# A nanobody against a Nitrososphaeria antibiotic biosynthesis monooxygenase

The starting design was a nanobody that lay along a helical face of this monooxygenase. Its CDR2 loop met the target around Asp28 and Ser32, while CDR3 reached Val31, Val34, Ile35 and Arg38. All structures and binding outcomes here were computed, not measured.

Target: MEKTNENSSFRVLATLEAKSESRQELMDFLVSLVIPARKEEGNISYDLYRSTQNPNEFLFDEVWRTKGDFDRHYDSLKSQNNRERVRGLLAKPLEINTYLRVTE

Starting nanobody: QVQLQESGGGLVQAGGSLRLSCTYSGQLFSNSILGWFRQAPGKERETVATITYGFGFTQYADAVKGRFTISRDNAKDTVYLEMNSLKPEDTAVYYCASMRLTGGRLAQENWGQGTQVTVSS

In silico complex, binder last:
């Protein structure tokens, strides 16, 4: 029997910046990811934000039970048919940063 | 609200193909998602494929990737599911649905009545 501890969760912050002309198209794609991602094994939360300082910038705040659960999710995204279309919407390469909780 | 009607189901041999159609009416929004879902006897309803109303981004369940294609025709207010290389495991009632992702929740779900797809071995 596995013990689950909230403090062992794996947090991912993924930042995407759209080309100005592609902001709505990128947002539409990012929204399409939310429902399937929240149903994946090991997903604890999956939330999309738009920057208040840069209207072309979006942030996914993701929490996964393990790094392995996130890795499986990310590998699935890389295999999607939309990969080249989405790459063309970005002003900069996707930025992914990962975190472990320090406080209670 | 949004009304959806499926058609195109039927009996097909394994390895065969079938095209489902879903006509919809009523108000859709830029954050609306249209999709195909299925429920086999004794199983929970599952997502098959979705398409965003705005820019047409598609998502597929792993079990159907490479075999099924979701598309839509804006002029006819119709969403399609082209099913190729059908397997007996694809046997189910297929539902068309619309929904909105609002605040991280599925809201304003509207479902068609379903169409039976039966794949014989």
């Amino acid at each position: 029997m596995e013990k689950t501890n909230e403090n062992s969760s794996f947090r991912v912050l993924a930042t995407l910046e759209a080309k100005s002309e592609s902001r709505q198209e990128l947002m539409d794609f990012l929204v399409s990811l939310v429902i399937p991602a929240r149903k994946e094994e090991g997903n604890i939360s999956y939330d999309l934000y738009r920057s208040t300082q840069n209207p072309n910038e979006f942030l996914f705040d993701e929490v996964w039970r393990t790094k392995g659960d996130f890795d499986r999710h990310y590998d699935s995204l890389k295999s999607q048919n939309n990969r080249e279309r989405v790459r063309g919407l970005l002003a900069k390469p996707l930025e992914i940063n990962t975190y472990l909780r320090v406080t209670e | 609200q949004v009304q959806l009607q499926e058609s195109g189901g039927g009996l097909v041999q394994a390895g065969g193909s079938l095209r489902l159609s879903c006509t919809y009416s009523g108000q859709l929004f830029s954050n609306s998602i249209l999709g195909w879902f299925r429920q086999a006897p004794g199983k929970e309803r599952e997502t098959v494929a979705t398409i965003t109303y705005g820019f047409g981004f598609t998502q597929y369940a792993d079990a159907v990737k490479g075999r099924f294609t979701i598309s839509r025709d804006n002029a006819k207010d119709t969403v399609y599911l082209e099913m190729n290389s059908l397997k007996p495991e694809d046997t189910a009632v297929y539902y068309c649905a619309s929904m909105r992702l609002t605040g991280g929740r599925l809201a304003q779900e509207n479902w068609g009545q379903g169409t039976q797809v039966t794949v014989s071995s």

Numbering is sequential along each chain. Each mutant was built on, and compared with, the best design so far, called the reference.

## CDR2 and the helical face

The F57E mutant was predicted to be a far weaker binder than the reference. The binder's Phe57 had rested against target Glu25, Asp28, Phe29, Asn82 and Arg85, whereas the mutant had no reliable placement. Glutamate probably suited this site poorly, replacing a ring with a negative charge near two acidic residues.

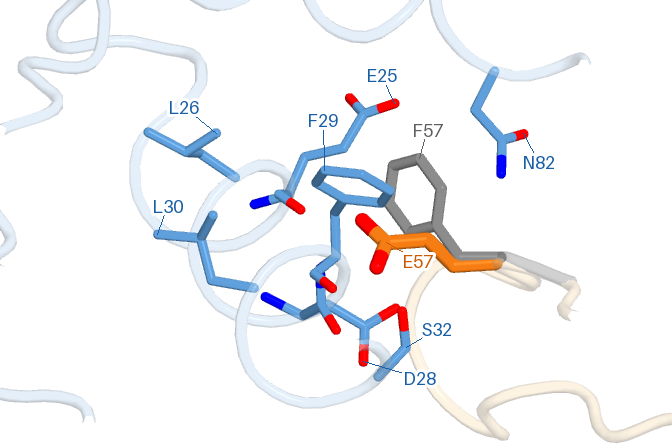
F57E overlaid on the reference pose near target Glu25, Asp28 and Phe29, with the old side chain gray, the new one orange and the target blue. Throughout, dashed lines are the polar contacts of just the one model drawn; the text follows the consensus of the predictions, so the two can differ.

F57R+L106V was expected to weaken binding greatly. No dependable complex emerged. Arginine might have complemented the target's acids, but it displaced the phenyl ring, while valine shortened a side chain that had touched target Ile35.

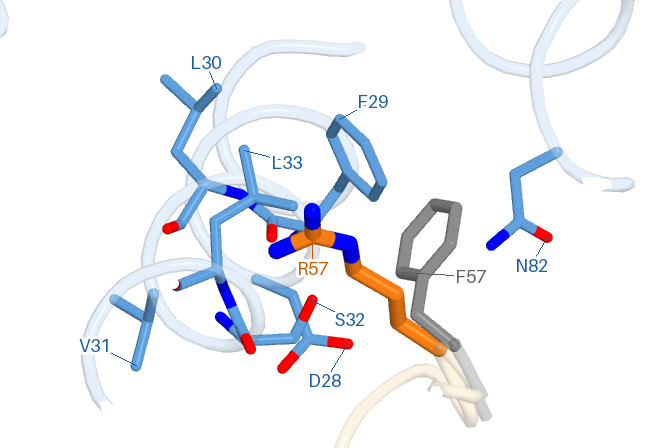
F57R overlaid on the reference pose near target Asp28, Phe29 and Asn82.

According to the prediction, T52Q+F55H left the binder about as good at holding the target. Gln52 kept threonine's packing on target Asp28 and Ser32 but lost its hydrogen bond to Asp28. His55 still lay against target Glu25 and Asp28, though no longer Gln24. The pose shifted, bringing binder Ile33 against target Ser32 and Ile35, which may have offset the losses. The reference was retained.

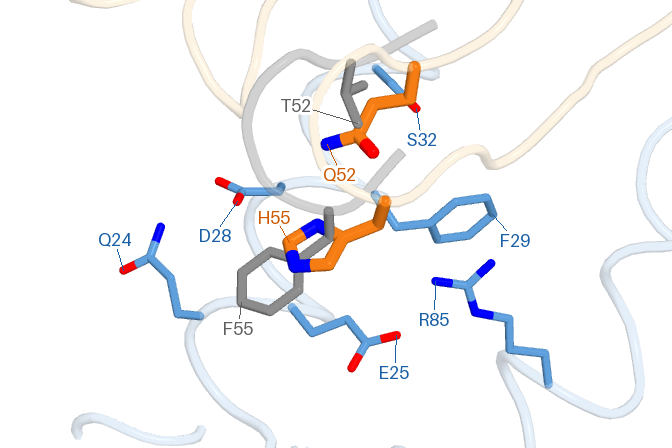
T52Q+F55H beside target Glu25, Asp28, Ser32 and Arg85.

## CDR1 and its neighboring loops

Set against the reference, I33P was modelled as a much weaker binder. The binder's Ile33 had only grazed target Ile35, so that contact hardly explained why the complex became uncertain. Proline restricts the backbone and lacks an amide hydrogen, and it may have distorted the base of CDR1.

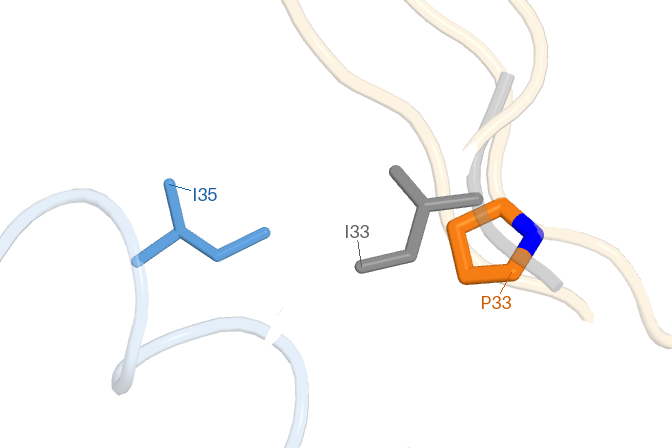
I33P overlaid on the reference pose near target Ile35.

F57L+G104R was expected to reduce binding sharply. The model found no convincing pose. Besides removing the ring, the pair put a large side chain on binder Gly104, whose backbone had hydrogen-bonded to target Arg38. Crowding or charge repulsion there could have contributed.

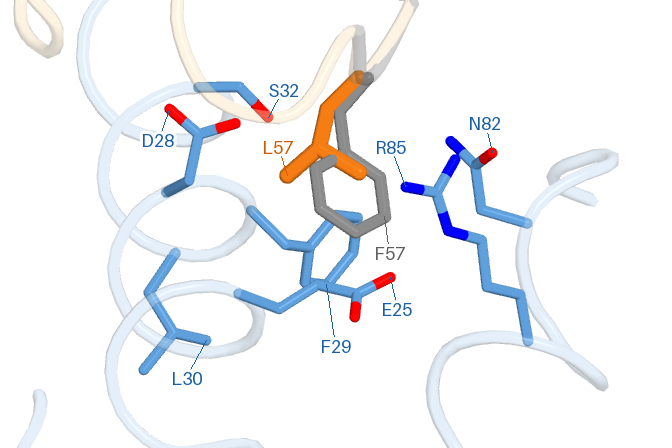
F57L overlaid on the reference pose near target Glu25, Phe29 and Arg85.

In the prediction, T52R+F55N made the binder far worse at holding the target. Binder Thr52 and Phe55 had both packed against and hydrogen-bonded to target Asp28, but their replacements gave no credible complex. Since glutamine and histidine had been tolerated together, arginine may have been too long, or asparagine a poor stand-in for a ring.

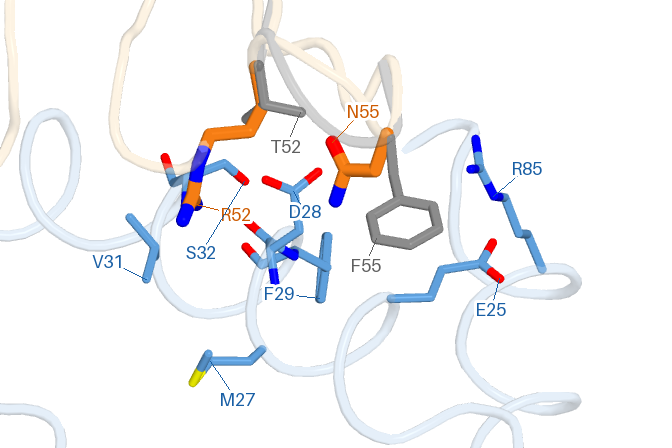
T52R+F55N overlaid on the reference pose near target Asp28, Ser32 and Arg85.

The T52F+L101F mutant was a much weaker predicted binder than the reference. Its position on the target was unresolved. One ring replaced the hydroxyl bonded to target Asp28, and the other replaced a leucine nestled against target Val31, Val34 and Ile35. Either could have been too bulky.

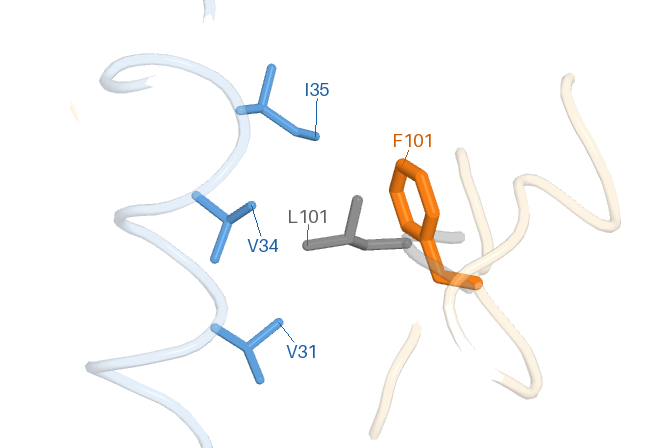
L101F overlaid on the reference pose near target Val31, Val34 and Ile35.

## The surface around target Phe29

F57L alone was expected to weaken binding severely. It too lacked a reliable pose, so this substitution was sufficient to account for the earlier result with G104R. Leucine preserved hydrophobicity, suggesting that the surface formed by target Phe29, Glu25 and Arg85 favored a broad, flat ring.

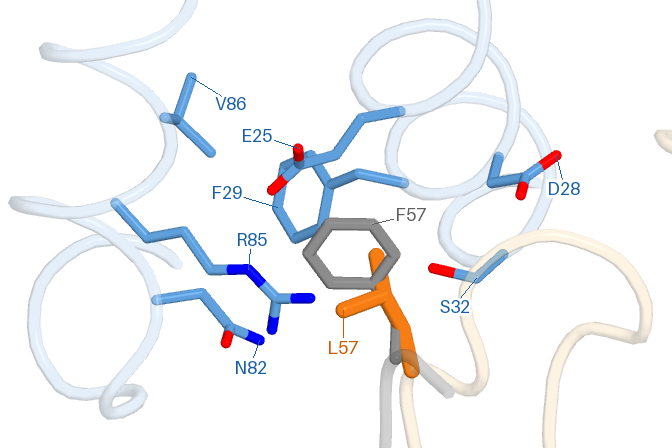
F57L beside target Glu25, Phe29, Arg85 and Val86.

By prediction, F55N+F57A left the binder much less able to hold the target. Both rings that had covered target Glu25 and Asp28 were gone, and no trustworthy complex formed. Alanine probably left the surface near target Phe29 bare, although the pair did not isolate its effect.

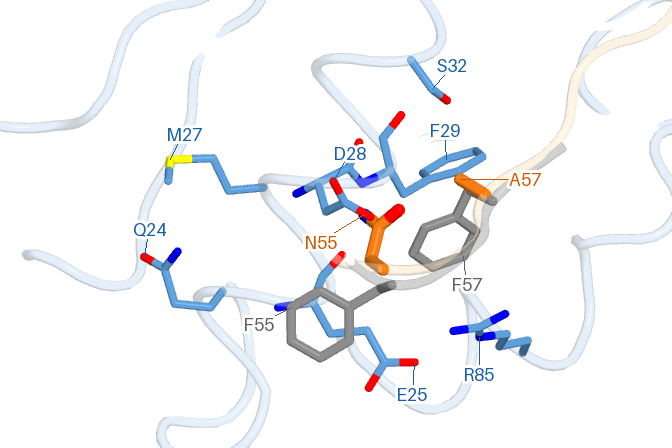
F55N+F57A overlaid on the reference pose near target Glu25, Asp28 and Phe29.

## CDR3, CDR1 and the region of target Ile35

Compared with the reference, L106D was a stronger predicted binder. Leucine had touched target Ile35, whereas aspartate made no lasting contact. The pose shifted: binder Ser30 hydrogen-bonded to target Asp28 in place of Thr52, binder Ile33 met target Ser32, and binder Phe57 reached target Val86. The benefit seemed to come from this reseating. L106D became the reference.

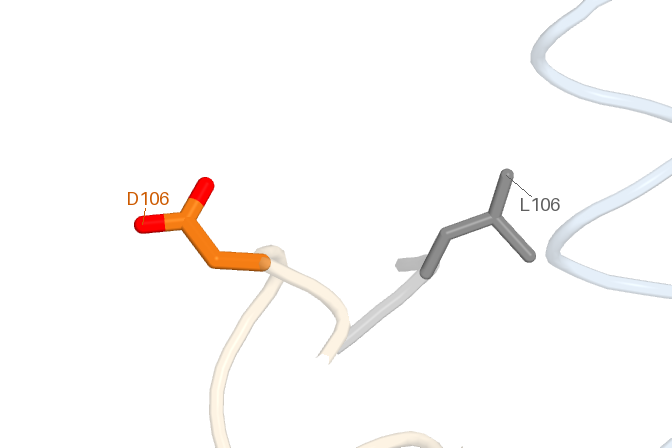
L106D, with the old binder overlaid on the new pose and no target residue near enough to draw.

I33L+A107S was expected to strengthen binding. Leu33 kept isoleucine's contact with target Pro36, though its contact with Ser32 was less evident, and Ser107 lay against target Ile35 as alanine had. These contacts did not explain the gain. Both substitutions were carried forward.

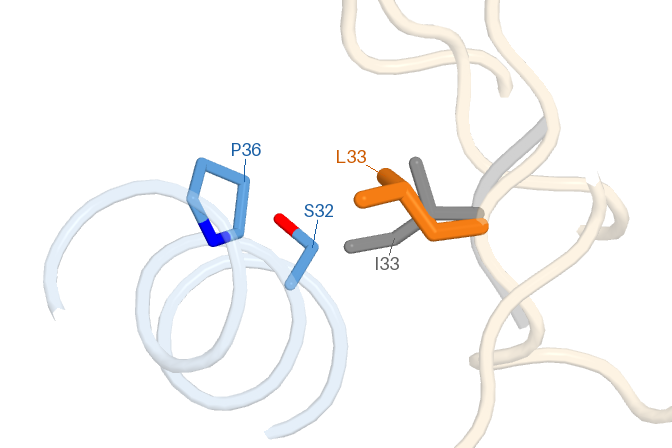
I33L beside target Ser32 and Pro36.

According to the model, S30A+E109R made the binder's hold far poorer. Ala30 could not keep serine's hydrogen bond to target Asp28, and Arg109 gave up glutamate's salt bridge with target Lys39. The pose moved, restoring binder Thr52 to Asp28 but drawing binder Leu33 off target Pro36. Charge reversal near the lysine was a plausible cause, but was not tested alone.

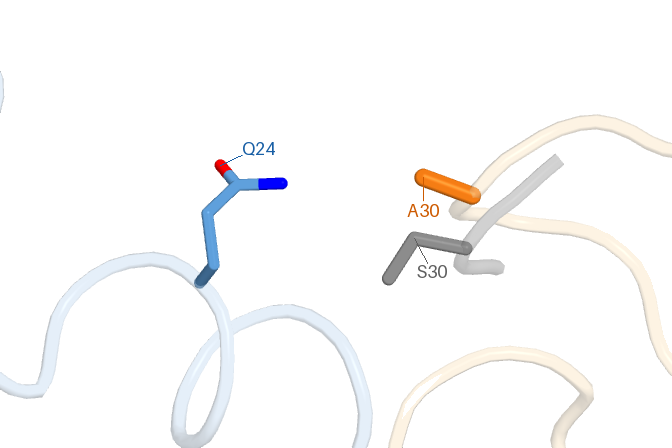
S30A near target Gln24, with the old binder overlaid on the new pose.

## The two flanks of the interface

The F57N+R105G mutant was computed to bind far more weakly than the reference. No dependable pose remained. Binder Phe57 had by now been resting on target Glu25, Phe29, Arg85, Val86 and Leu89, a largely nonpolar bed unlikely to suit asparagine. At the other flank, glycine removed binder Arg105's salt bridge with target Asp47.

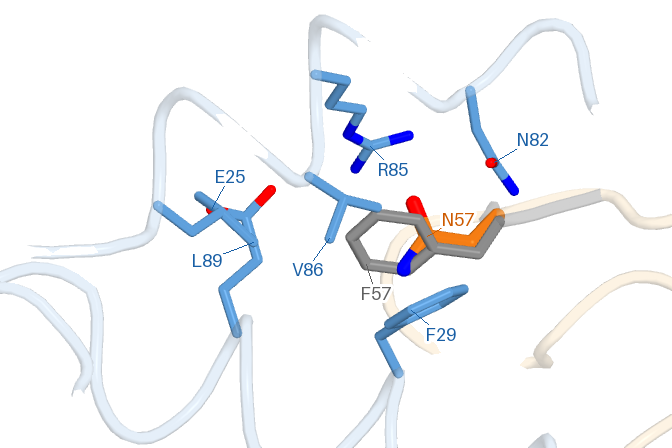
F57N overlaid on the reference pose near target Phe29, Val86 and Leu89.

Y53K+G54R was predicted to strengthen binding. Neither old residue had made steady contact; nor did Lys53, and Arg54 only brushed target Gln24 and Asp28. However, binder Thr52 and the Phe55 backbone regained hydrogen bonds to Asp28, while binder Ser30 lost its own. Added positive charge may have favored this acidic stretch of helix. This mutant became the reference.

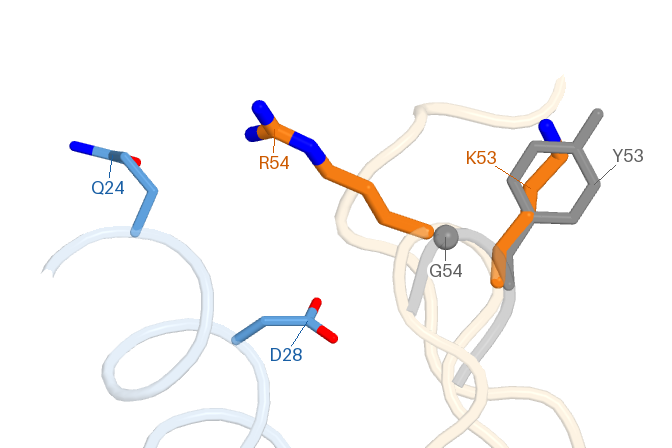
Y53K+G54R near target Gln24 and Asp28.

The prediction made L101E worse at holding the target. Glutamate kept leucine's contact with target Val34 and formed a salt bridge with Arg38, but lost Ile35. Binder Thr52 and Phe55 also lost their hydrogen bonds to target Asp28. The new ion pair apparently did not repay these losses.

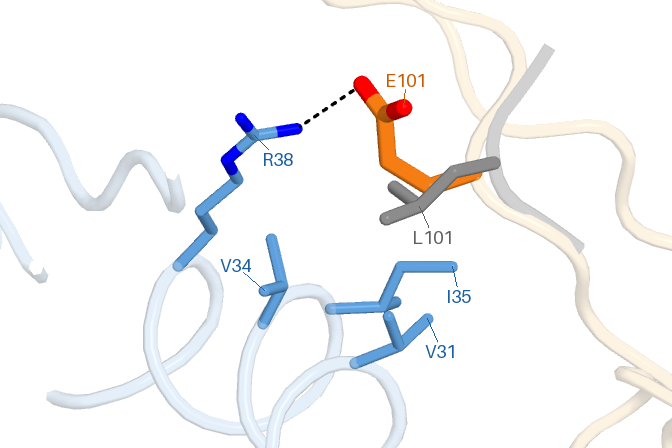
L101E beside target Val34, Ile35 and Arg38.

Relative to the reference, T58H+R100Y was a far weaker predicted binder. His58 retained threonine's backbone hydrogen bond to target Asn82, and Tyr100, like arginine, merely skimmed target Ile35. The binder's Phe55 lost its backbone bond to target Asp28, but the contacts did not explain so large a decline.

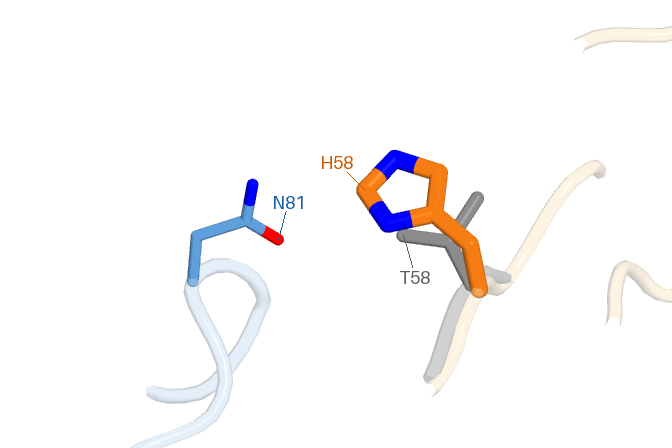
T58H beside target Asn81.

## The assembled interface

The best design combined I33L, Y53K, G54R, L106D and A107S, and was predicted to bind far better than the starting nanobody, in a confidently modelled complex.

Final nanobody: QVQLQESGGGLVQAGGSLRLSCTYSGQLFSNSLLGWFRQAPGKERETVATITKRFGFTQYADAVKGRFTISRDNAKDTVYLEMNSLKPEDTAVYYCASMRLTGGRDSQENWGQGTQVTVSS

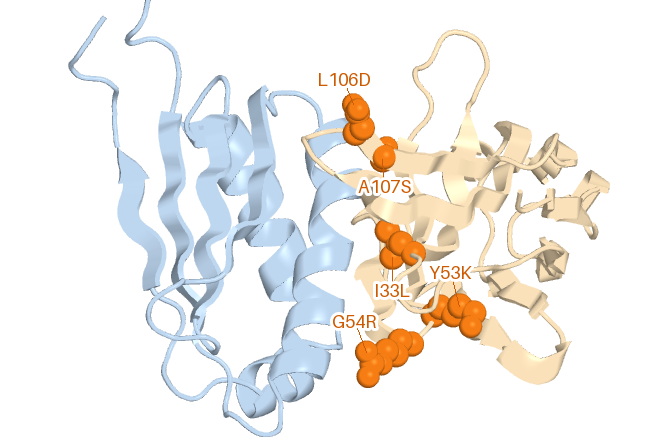
The final complex, with the target pale blue, the binder pale orange and side chains changed from the start as orange spheres.

The predictions favored, above all, phenylalanine at binder position 57, against target Phe29, Arg85 and Val86. Every replacement tried, even leucine, came with the loss of a reliable pose. Around target Asp28 they favored a modest polar residue at 52 and a ring at 55, with the basic pair at 53 and 54 nearby.

On the other flank they favored leucine at 101 against target Val34 and Ile35, and aspartate over leucine at 106, clear of the target. Leu33 and Ser107 helped as a pair. The best design also kept salt bridges from binder Arg105 to target Asp47 and from binder Glu109 to target Lys39, although neither was tested alone. Its framework residues Tyr60, Asp62 and Lys65 hydrogen-bonded to target Gln80, Ser76 and Ser79, respectively.

The models argued against proline at 33, glutamate at 101 and, less certainly, bulky residues at 52 or charge reversal at 109.